A binder for this site on the thiamine diphosphokinase from Clostridiaceae must cover a chemically mixed surface. Nonpolar side chains lie among charged groups and exposed loop backbone, so burying the former risks stripping water from the latter. The structures described here were predicted, and every verdict on binding was computed from their interfaces rather than measured.

Target sequence: MKSVIVAHGYSSKDALKKEIEDADLIICSDGGAIYLMEEGYLPNVIIGDLDSINRDAYEYFVEKGVKIITYPREKDFSDTELCIDYALSLGANNICIISGIGSRIDHSLINISLLYKILKRGAYGYIATDSAYIYLCNKVLEITGNEGDVISLVPLTFKVSGINTKGLKYSLEDGTIYLGQSIGVSNEIINEKCSIEIKEGLLVVVKQNIL

Starting minibinder, 76 residues: SKEEKRKEYLKYLRNGNFEEAFKLFEEMKKEKGYSEAFAQRFEKRKKEYEKKGGKDPKIAARIQRILIVFIEIDRQ

Predicted structure:
């Protein structure tokens, strides 16, 4: 079961349209509701404290009967994390976050790290933007794309070891990447897919679309 | 009652009785507290079942799970 979560980062209209087509659940933060209204989509649930929701979007979705779940403002939990937890509680095993990257760099970094929460629950999670996809690998990750799509390997832990890749222009065989090294940046997909295996650590994998 | 209809609807879905579940859904969507968004989401899945899911057990199982989730959201 696939859930799309719409956060309040940069607008990503093309990614939203693409990822919603096969979504079973559409969940948004209160700040993300405007993106759904602008594109004519109805969420199943809006989650948040209602402080950052666009008032026209709120009234529109209330009139349409969209479920709204409010939480007290809590410094320990973001709206995106609450959306993820809700999706997981409903049995989502494939979670796509739209508008998870934006001008608030702190929120963007946290949203990337929240892919680990999804992964630890045995689910598949990624962030989609109009130009890029962001994944997290702890053992095995397969990525589909187009020949020439740029793939960058970014350690999230101090050490990522036992790295073996297939379908990349510059293959790694039992490779190691340490935090603070840039050696994994700007690889390329050879055909239509690649695979990445690691023994230890957490590896962020960014696919940049060439067009 | 609404809760009794939800339980009966879930029973039909879990047993694969989609036609009975859809008949009961038509009654449920006329009740107070159901909305355009609620009705629209169920109707989309009913149409998908009639076109594809009635012939493919894998698609039917996916639709079943989604419809269960929709009624669980409505309970909250």
């Amino acid at each position: 079961m696939k859930s799309v979560i719409v956060a309040h980062g940069y607008s990503s209209k093309d990614a939203l349209k693409k990822e919603i087509e096969d979504a079973d659940l559409i969940i948004c933060s209160d700040g993300g509701a405007i993106y759904l209204m602008e594109e004519g989509y109805l969420p199943n649930v809006i989650i948040g404290d209602l402080d950052s929701i666009n008032r026209d979007a709120y009234e529109y979705f209330v009139e349409k009967g969209v479920k709204i779940i409010t939480y007290p403002r809590e410094k320990d939990f973001s709206d995106t994390e609450l959306c993820i937890d809700y999706a997981l509680s409903l049995g989502a095993n494939n979670i796509c976050i739209i508008s998870g990257i934006g001008s608030r760099i702190d929120h963007s970094l946290i949203n990337i790290s929240l892919l680990y929460k999804i992964l630890k629950r045995g689910a598949y999670g990624y962030i989609a933007t109009d130009s890029a996809y962001i994944y997290l690998c702890n053992k095995v990750l397969e990525i589909t794309g187009n020949e020439g799509d740029v793939i960058s390997l970014v350690p999230l832990t101090f050490k990522v070891s036992g790295i073996n890749t297939k379908g990349l222009k510059y293959s790694l065989e039992d490779g190691t990447i340490y935090l603070g090294q840039s050696i994994g940046v700007s690889n390329e997909i050879i055909n239509e897919k690649c695979s990445i295996e690691i023994k230890e650590g957490l590896l962020v994998v960014v696919k940049q679309n060439i067009l | 009652s609404k809760e009794e209809k939800r339980k009966e609807y879930l029973k039909y879905l879990r047993n694969g009785n989609f036609e009975e579940a859809f008949k009961l859904f038509e009654e449920m969507k006329k009740e107070k507290g159901y909305s355009e968004a609620f009705a629209q989401r169920f109707e989309k899945r009913k149409k998908e079942y009639e076109k594809k899911g009635g012939k493919d057990p894998k698609i039917a199982a996916r639709i079943q799970r989604i419809l269960i989730v929709f009624i669980e959201i409505d309970r909250q």

The starting binder engaged mainly through its third and fourth helices. Helix 3 reached target Ala23, Leu42 to Asn44, and Lys64 to Val66, while helix 4 met target Asp24, Lys67 and Leu90. A script chose each trial's mutations and applied them to the current lead, initially this design. They were carried forward only if predicted binding improved.

Trial 1 changed isoleucine 63 to valine and isoleucine 66 to threonine, and predicted affinity fell. Within binder helix 4, Ile66 had rested against target Asp24, whereas Ile63 had no stable partner on the target. The variant could not be placed reliably, leaving the cause unclear.

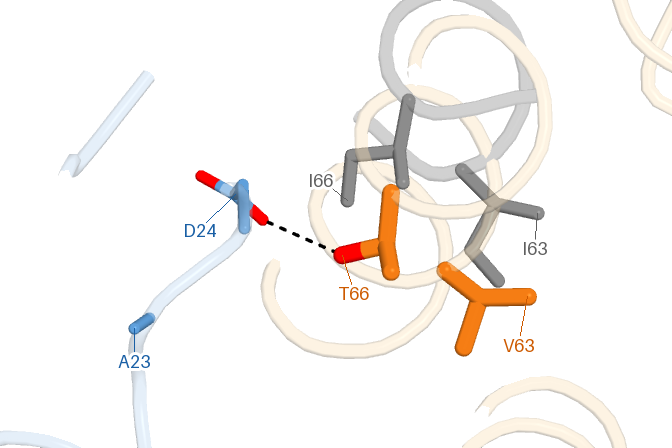
Isoleucine 66 to threonine and isoleucine 63 to valine near target Ala23 and Asp24, with old side chains gray, new ones orange and target residues blue. These views use one predicted model apiece and draw its polar contacts as dashes; the text goes by what most predictions agree on, which may be fewer bonds.

In trial 2, glutamate 36 to arginine, arginine 41 to glutamate and arginine 62 to valine were predicted to impair binding. Binder Glu36 and Arg62 had formed salt bridges with target Lys64 and Asp24, respectively, and Arg41 had hydrogen-bonded to the backbone of target Pro43. No dependable arrangement emerged, plausibly because reversing or removing these charges spoiled the electrostatic match.

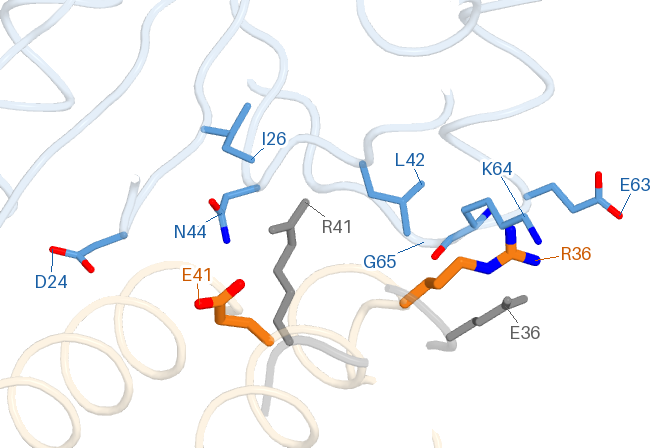
Arginine 41 to glutamate and glutamate 36 to arginine, overlaid on the earlier pose near target Leu42, Asn44 and Lys64.

Trial 3 combined arginine 41 to glutamine, arginine 45 to lysine and isoleucine 66 to threonine. Predicted affinity rose, making this the current lead. The helix 3 arginines had bonded to target backbone; now Gln41 hydrogen-bonded to target Asn44, and Lys45 formed a salt bridge with target Asp24. Binder Thr66 stayed against that aspartate, and Phe70 gained contact with target Leu25. More suitable polar neighbors for Asp24 may have outweighed the approach of the binder's like-charged Glu48. Thr66 had also appeared in trial 1, so its own contribution remained uncertain.

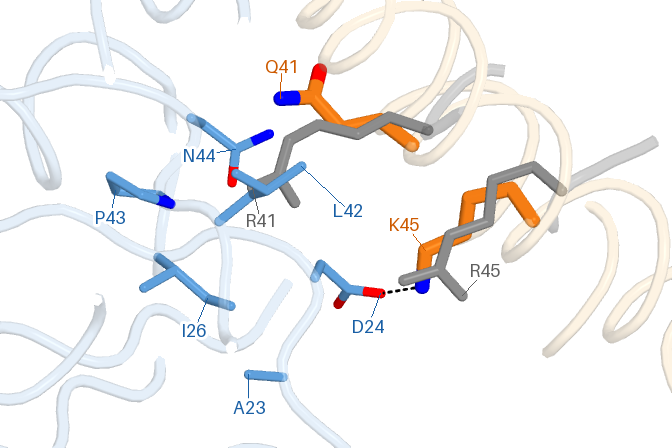
Arginine 41 to glutamine and arginine 45 to lysine beside target Ala23, Asp24, Pro43 and Asn44.

Trial 4 introduced glutamate 36 to tyrosine, lysine 44 to proline and isoleucine 73 to leucine, and predicted affinity fell sharply. The charge that paired with target Lys64 was gone, and the side chain against target Lys67 and Leu90 was reshaped. Proline, lacking an amide hydrogen, may also have disrupted helix 3, but no reliable complex was available to distinguish these explanations.

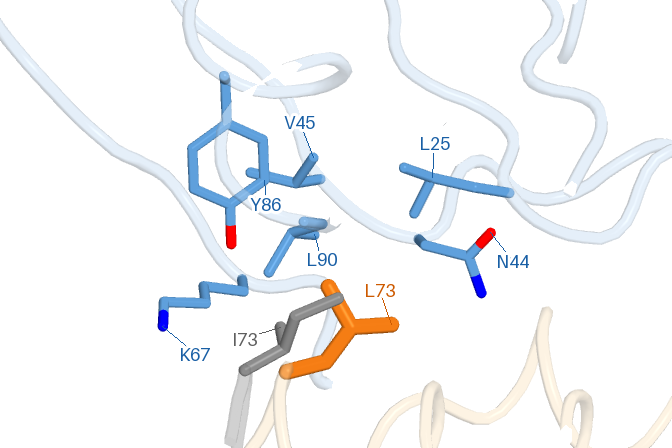
Isoleucine 73 to leucine among target Asn44, Lys67, Tyr86 and Leu90.

In trial 5, asparagine 17 to lysine, isoleucine 71 to leucine and aspartate 74 to glutamate left predicted affinity essentially unchanged, and were not kept. Binder positions 17 and 71 had no persistent target contact before or after, and either acid at 74 only grazed target Lys67. A new backbone hydrogen bond between binder Gln76 and that lysine brought no evident benefit.

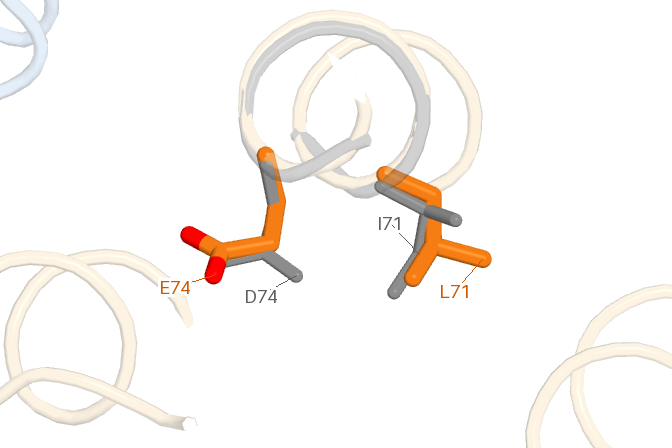
Aspartate 74 to glutamate and isoleucine 71 to leucine, with no target residue near enough to draw.

The mutations of trial 6, glutamate 36 to arginine, threonine 66 to glutamate and glutamine 76 to phenylalanine, were expected to hurt binding severely. Although the variant's placement was uncertain, the old contacts suggested repulsion: Arg36 would face target Lys64, and Glu66 target Asp24. A phenylalanine side chain also could not reproduce the terminal glutamine's hydrogen bond to target Tyr86.

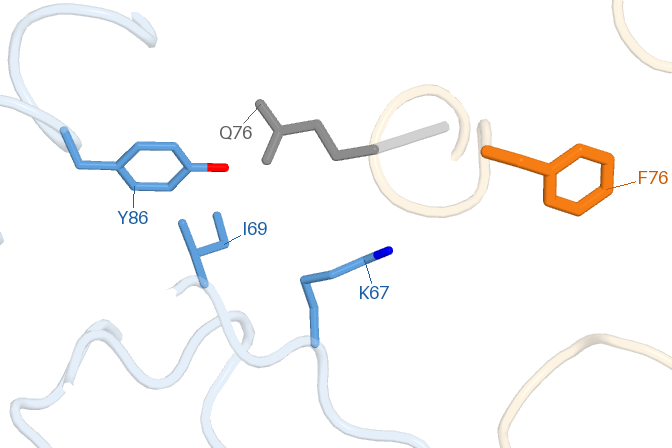
Glutamine 76 to phenylalanine, overlaid on the earlier pose near target Lys67, Ile69 and Tyr86.

Trial 7 changed glutamate 36 to lysine, phenylalanine 70 to methionine and glutamine 76 to leucine, lowering predicted affinity. The salt bridge to target Lys64 disappeared, and Met70 merely brushed target Asn44 where the aromatic ring had lain against Leu25. Binder Leu76 traded the bond to target Tyr86 for contact with Ile69 and a backbone hydrogen bond with Lys67, apparently too little compensation.

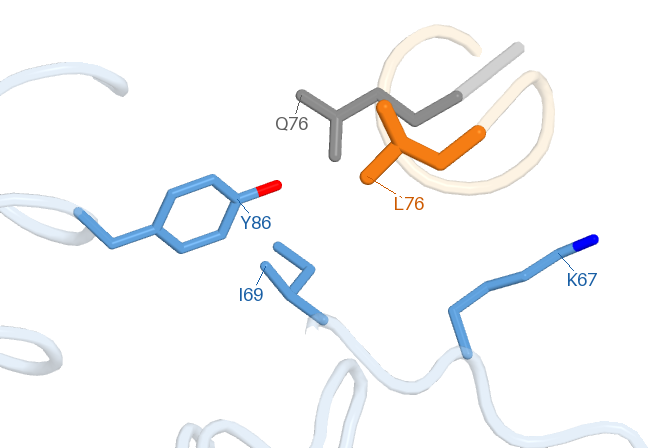
Glutamine 76 to leucine beside target Lys67, Ile69 and Tyr86.

In trial 8, leucine 10 to lysine and arginine 62 to lysine were predicted to weaken binding. Binder Lys62 preserved the salt bridge to target Asp24 but not arginine's close packing, suggesting that shape mattered alongside charge. Alternatively, a charge at position 10, which had no steady hold on the target, may have unsettled helix 1.

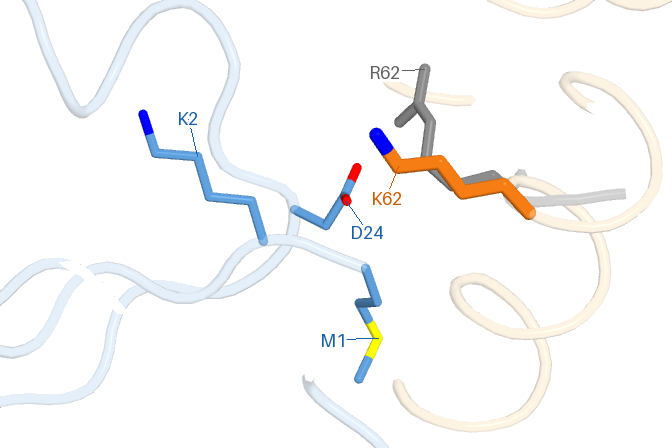
Arginine 62 to lysine near target Met1, Lys2 and Asp24.

Trial 9 brought glutamate 36 to aspartate, arginine 62 to isoleucine and arginine 65 to methionine, with a steep fall in predicted affinity. Isoleucine could not pair with target Asp24, and the shorter acid might not have reached target Lys64; binder Arg65 had only skimmed target Met1. Without a trustworthy model of the complex, these remained inferences.

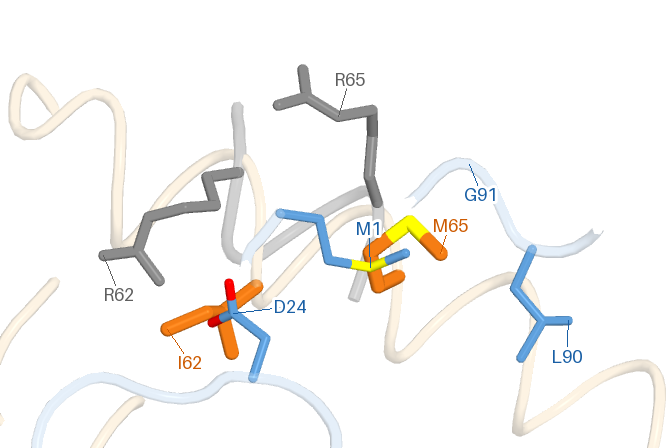
Arginine 65 to methionine and arginine 62 to isoleucine, overlaid on the earlier pose near target Met1, Asp24 and Leu90.

In trial 10, alanine 37 to valine, arginine 62 to asparagine and arginine 65 to glutamine were expected to hurt binding. Binder Val37 touched target Leu42 but lost alanine's backbone-to-backbone hydrogen bond with Lys64, and nearby bonds to target Gly65 and Asn44 also vanished. The added bulk may have displaced helix 3. Asn62 hydrogen-bonded to target Met1 and Asp24, and Gln65 to target Gly91, but the salt bridge from position 62 was lost.

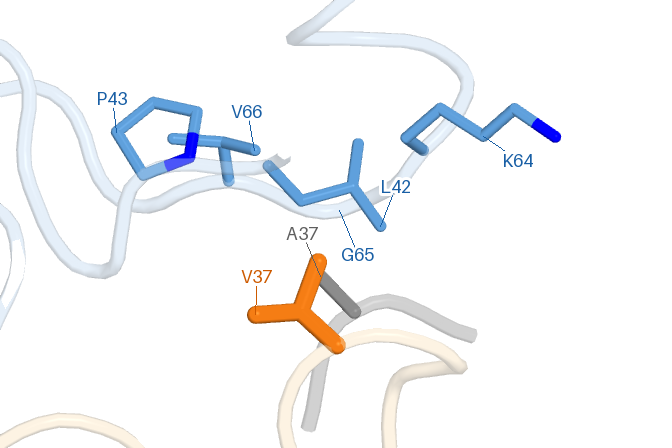
Alanine 37 to valine among target Leu42, Lys64, Gly65 and Val66.

Trial 11 changed lysine 32 to glutamate, glutamine 40 to isoleucine and arginine 75 to glutamate. Predicted affinity rose, and all three entered the current lead. Only position 40, in helix 3, consistently touched the target, meeting Leu42 before and after. Isoleucine plausibly suited that nonpolar neighbor better, although the charge reversals could have contributed indirectly.

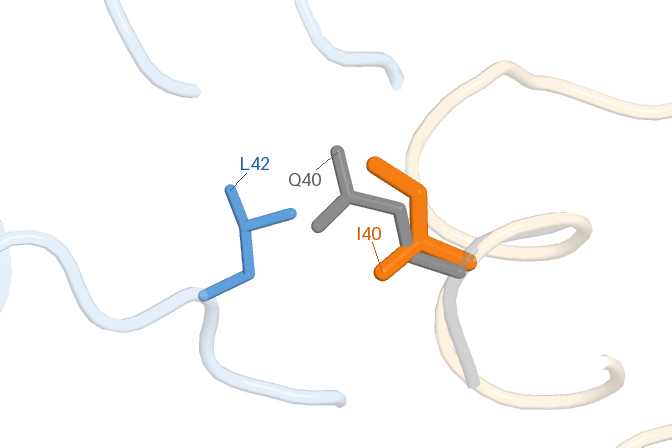
Glutamine 40 to isoleucine beside target Leu42.

In trial 12, asparagine 15 to glutamate, valine 69 to alanine and glutamate 72 to lysine were predicted to improve binding and were retained. In helix 4, Ala69 gave up target Leu25 but kept Met1 and Leu90, while Lys72 settled against Leu90, which glutamate had scarcely reached. The smaller residue and lysine's long hydrocarbon stem may have fitted this greasy patch better. Binder position 15 stayed out of the interface.

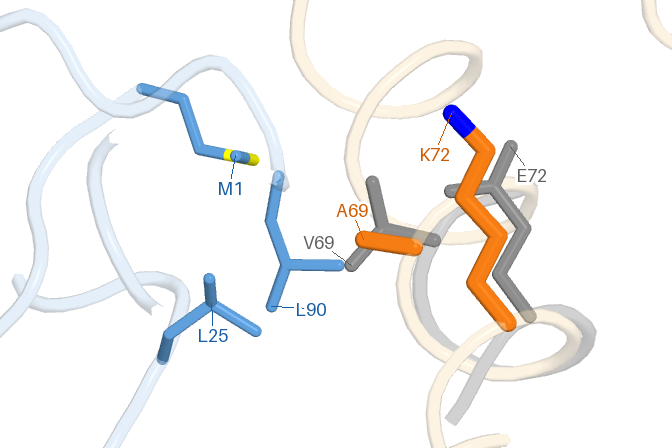
Valine 69 to alanine and glutamate 72 to lysine near target Met1, Leu25 and Leu90.

Trial 13 combined serine 35 to leucine, isoleucine 40 to valine and alanine 69 to arginine, and predicted affinity dropped greatly. Binder Ser35, in a loop, had hydrogen-bonded to the backbone of target Gly65, which a leucine side chain cannot do. Valine offered target Leu42 less surface, and arginine probably crowded target Met1 and Leu90, though no convincing binding mode was found.

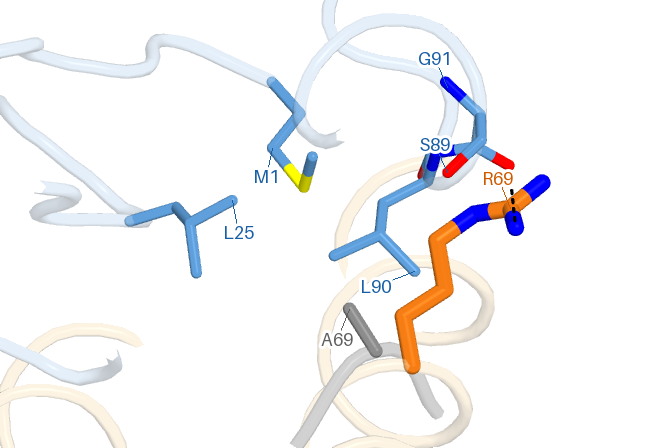
Alanine 69 to arginine among target Met1, Leu25 and Leu90.

In trial 14, threonine 66 to arginine and lysine 72 to isoleucine were predicted to impair binding severely. The old side chains had lain against target Asp24 and Leu90, respectively; the new ones could not be located with confidence. Although both swaps looked chemically complementary, arginine may have lacked room beside an aspartate already engaged by binder Lys45 and Arg62.

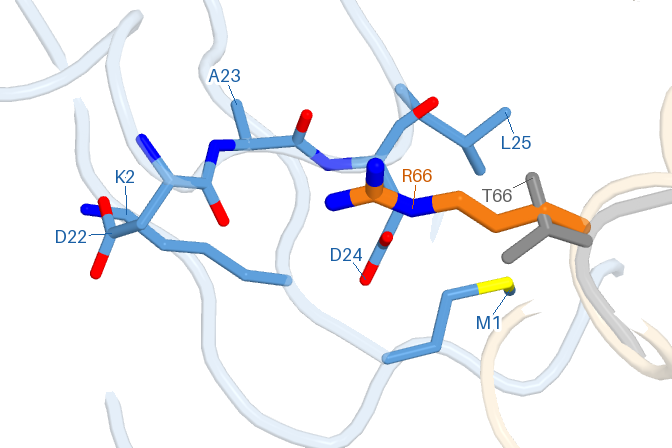
Threonine 66 to arginine, overlaid on the earlier pose near target Met1, Asp24 and Leu25.

Trial 15 introduced glutamine 41 to phenylalanine and phenylalanine 42 to tyrosine. The pair was expected to help binding and joined the current lead. Binder Phe41 surrendered hydrogen bonds to target Pro43 and Asn44 but spread across Leu42, Pro43 and Asn44. Broader packing may have been worth more than bonds for which water competes. Neither residue at binder position 42 held a target contact, though an indirect effect was possible.

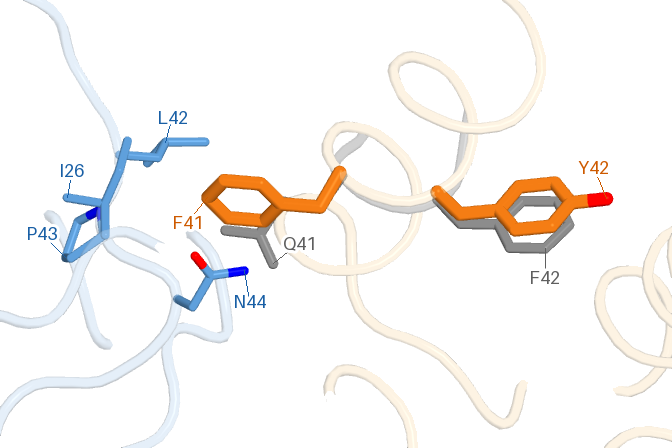
Glutamine 41 to phenylalanine and phenylalanine 42 to tyrosine near target Ile26, Leu42, Pro43 and Asn44.

Trial 16 changed alanine 37 to glutamine, phenylalanine 41 to leucine and arginine 65 to asparagine, and predicted affinity fell markedly. As with valine, the larger residue at 37 met target Leu42 while the binder's bonds to the backbone of target Lys64 and Gly65 disappeared, again suggesting displacement. Leu41 kept only a glancing contact with target Asn44, and position 65 remained marginal.

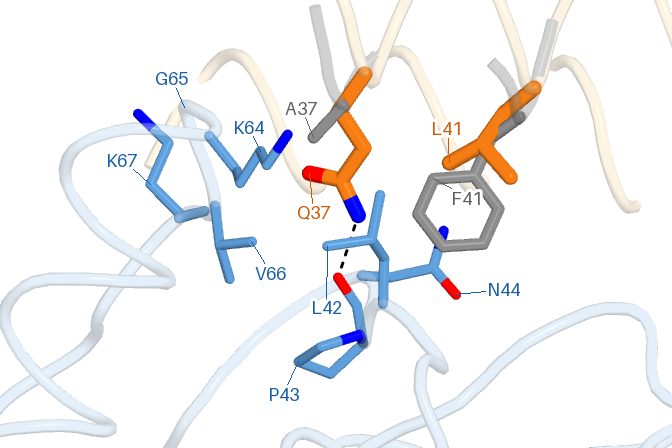
Alanine 37 to glutamine and phenylalanine 41 to leucine near target Leu42, Asn44, Lys64 and Gly65.

The best design overall came from trial 15, with a confidently modelled interface and far better predicted binding than the start.

Final sequence: SKEEKRKEYLKYLREGNFEEAFKLFEEMKKEEGYSEAFAIFYEKKKKEYEKKGGKDPKIAARIQRTLIAFIKIDEQ

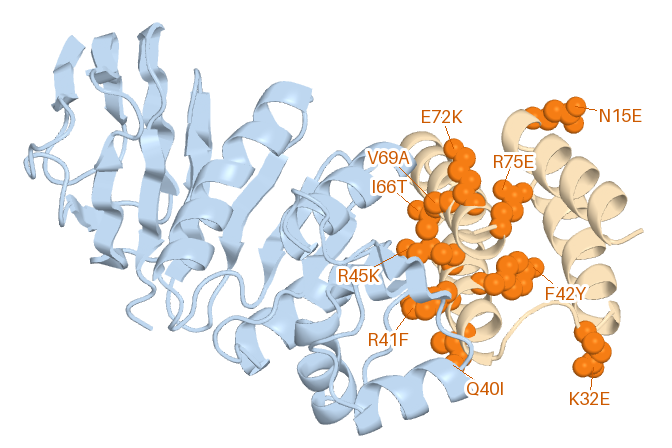
The whole final complex, with the target pale blue, the binder pale orange and side chains that differ from the start as orange spheres.

Because no mutation was tested alone, the preferences of individual positions are inferred. Around helix 3, the predictions favor serine at 35 and a small alanine at 37 to bond with the backbone of target Gly65 and Lys64, glutamate at 36 to pair with that lysine, and nonpolar Ile40 and aromatic Phe41 near target Leu42. For target Asp24, they favor the positive charges of Lys45 and Arg62 alongside a compact Thr66. Along helix 4, they favor small Ala69, aromatic Phe70, long-chained Lys72 and branched Ile73 over the surface formed by target Met1, Leu25, Tyr86 and Leu90, with the binder's terminal Gln76 beside Tyr86. They argue against replacing binder Glu36 or Arg62, enlarging Ala37, putting long charged side chains at 66 or 69, or introducing proline into helix 3.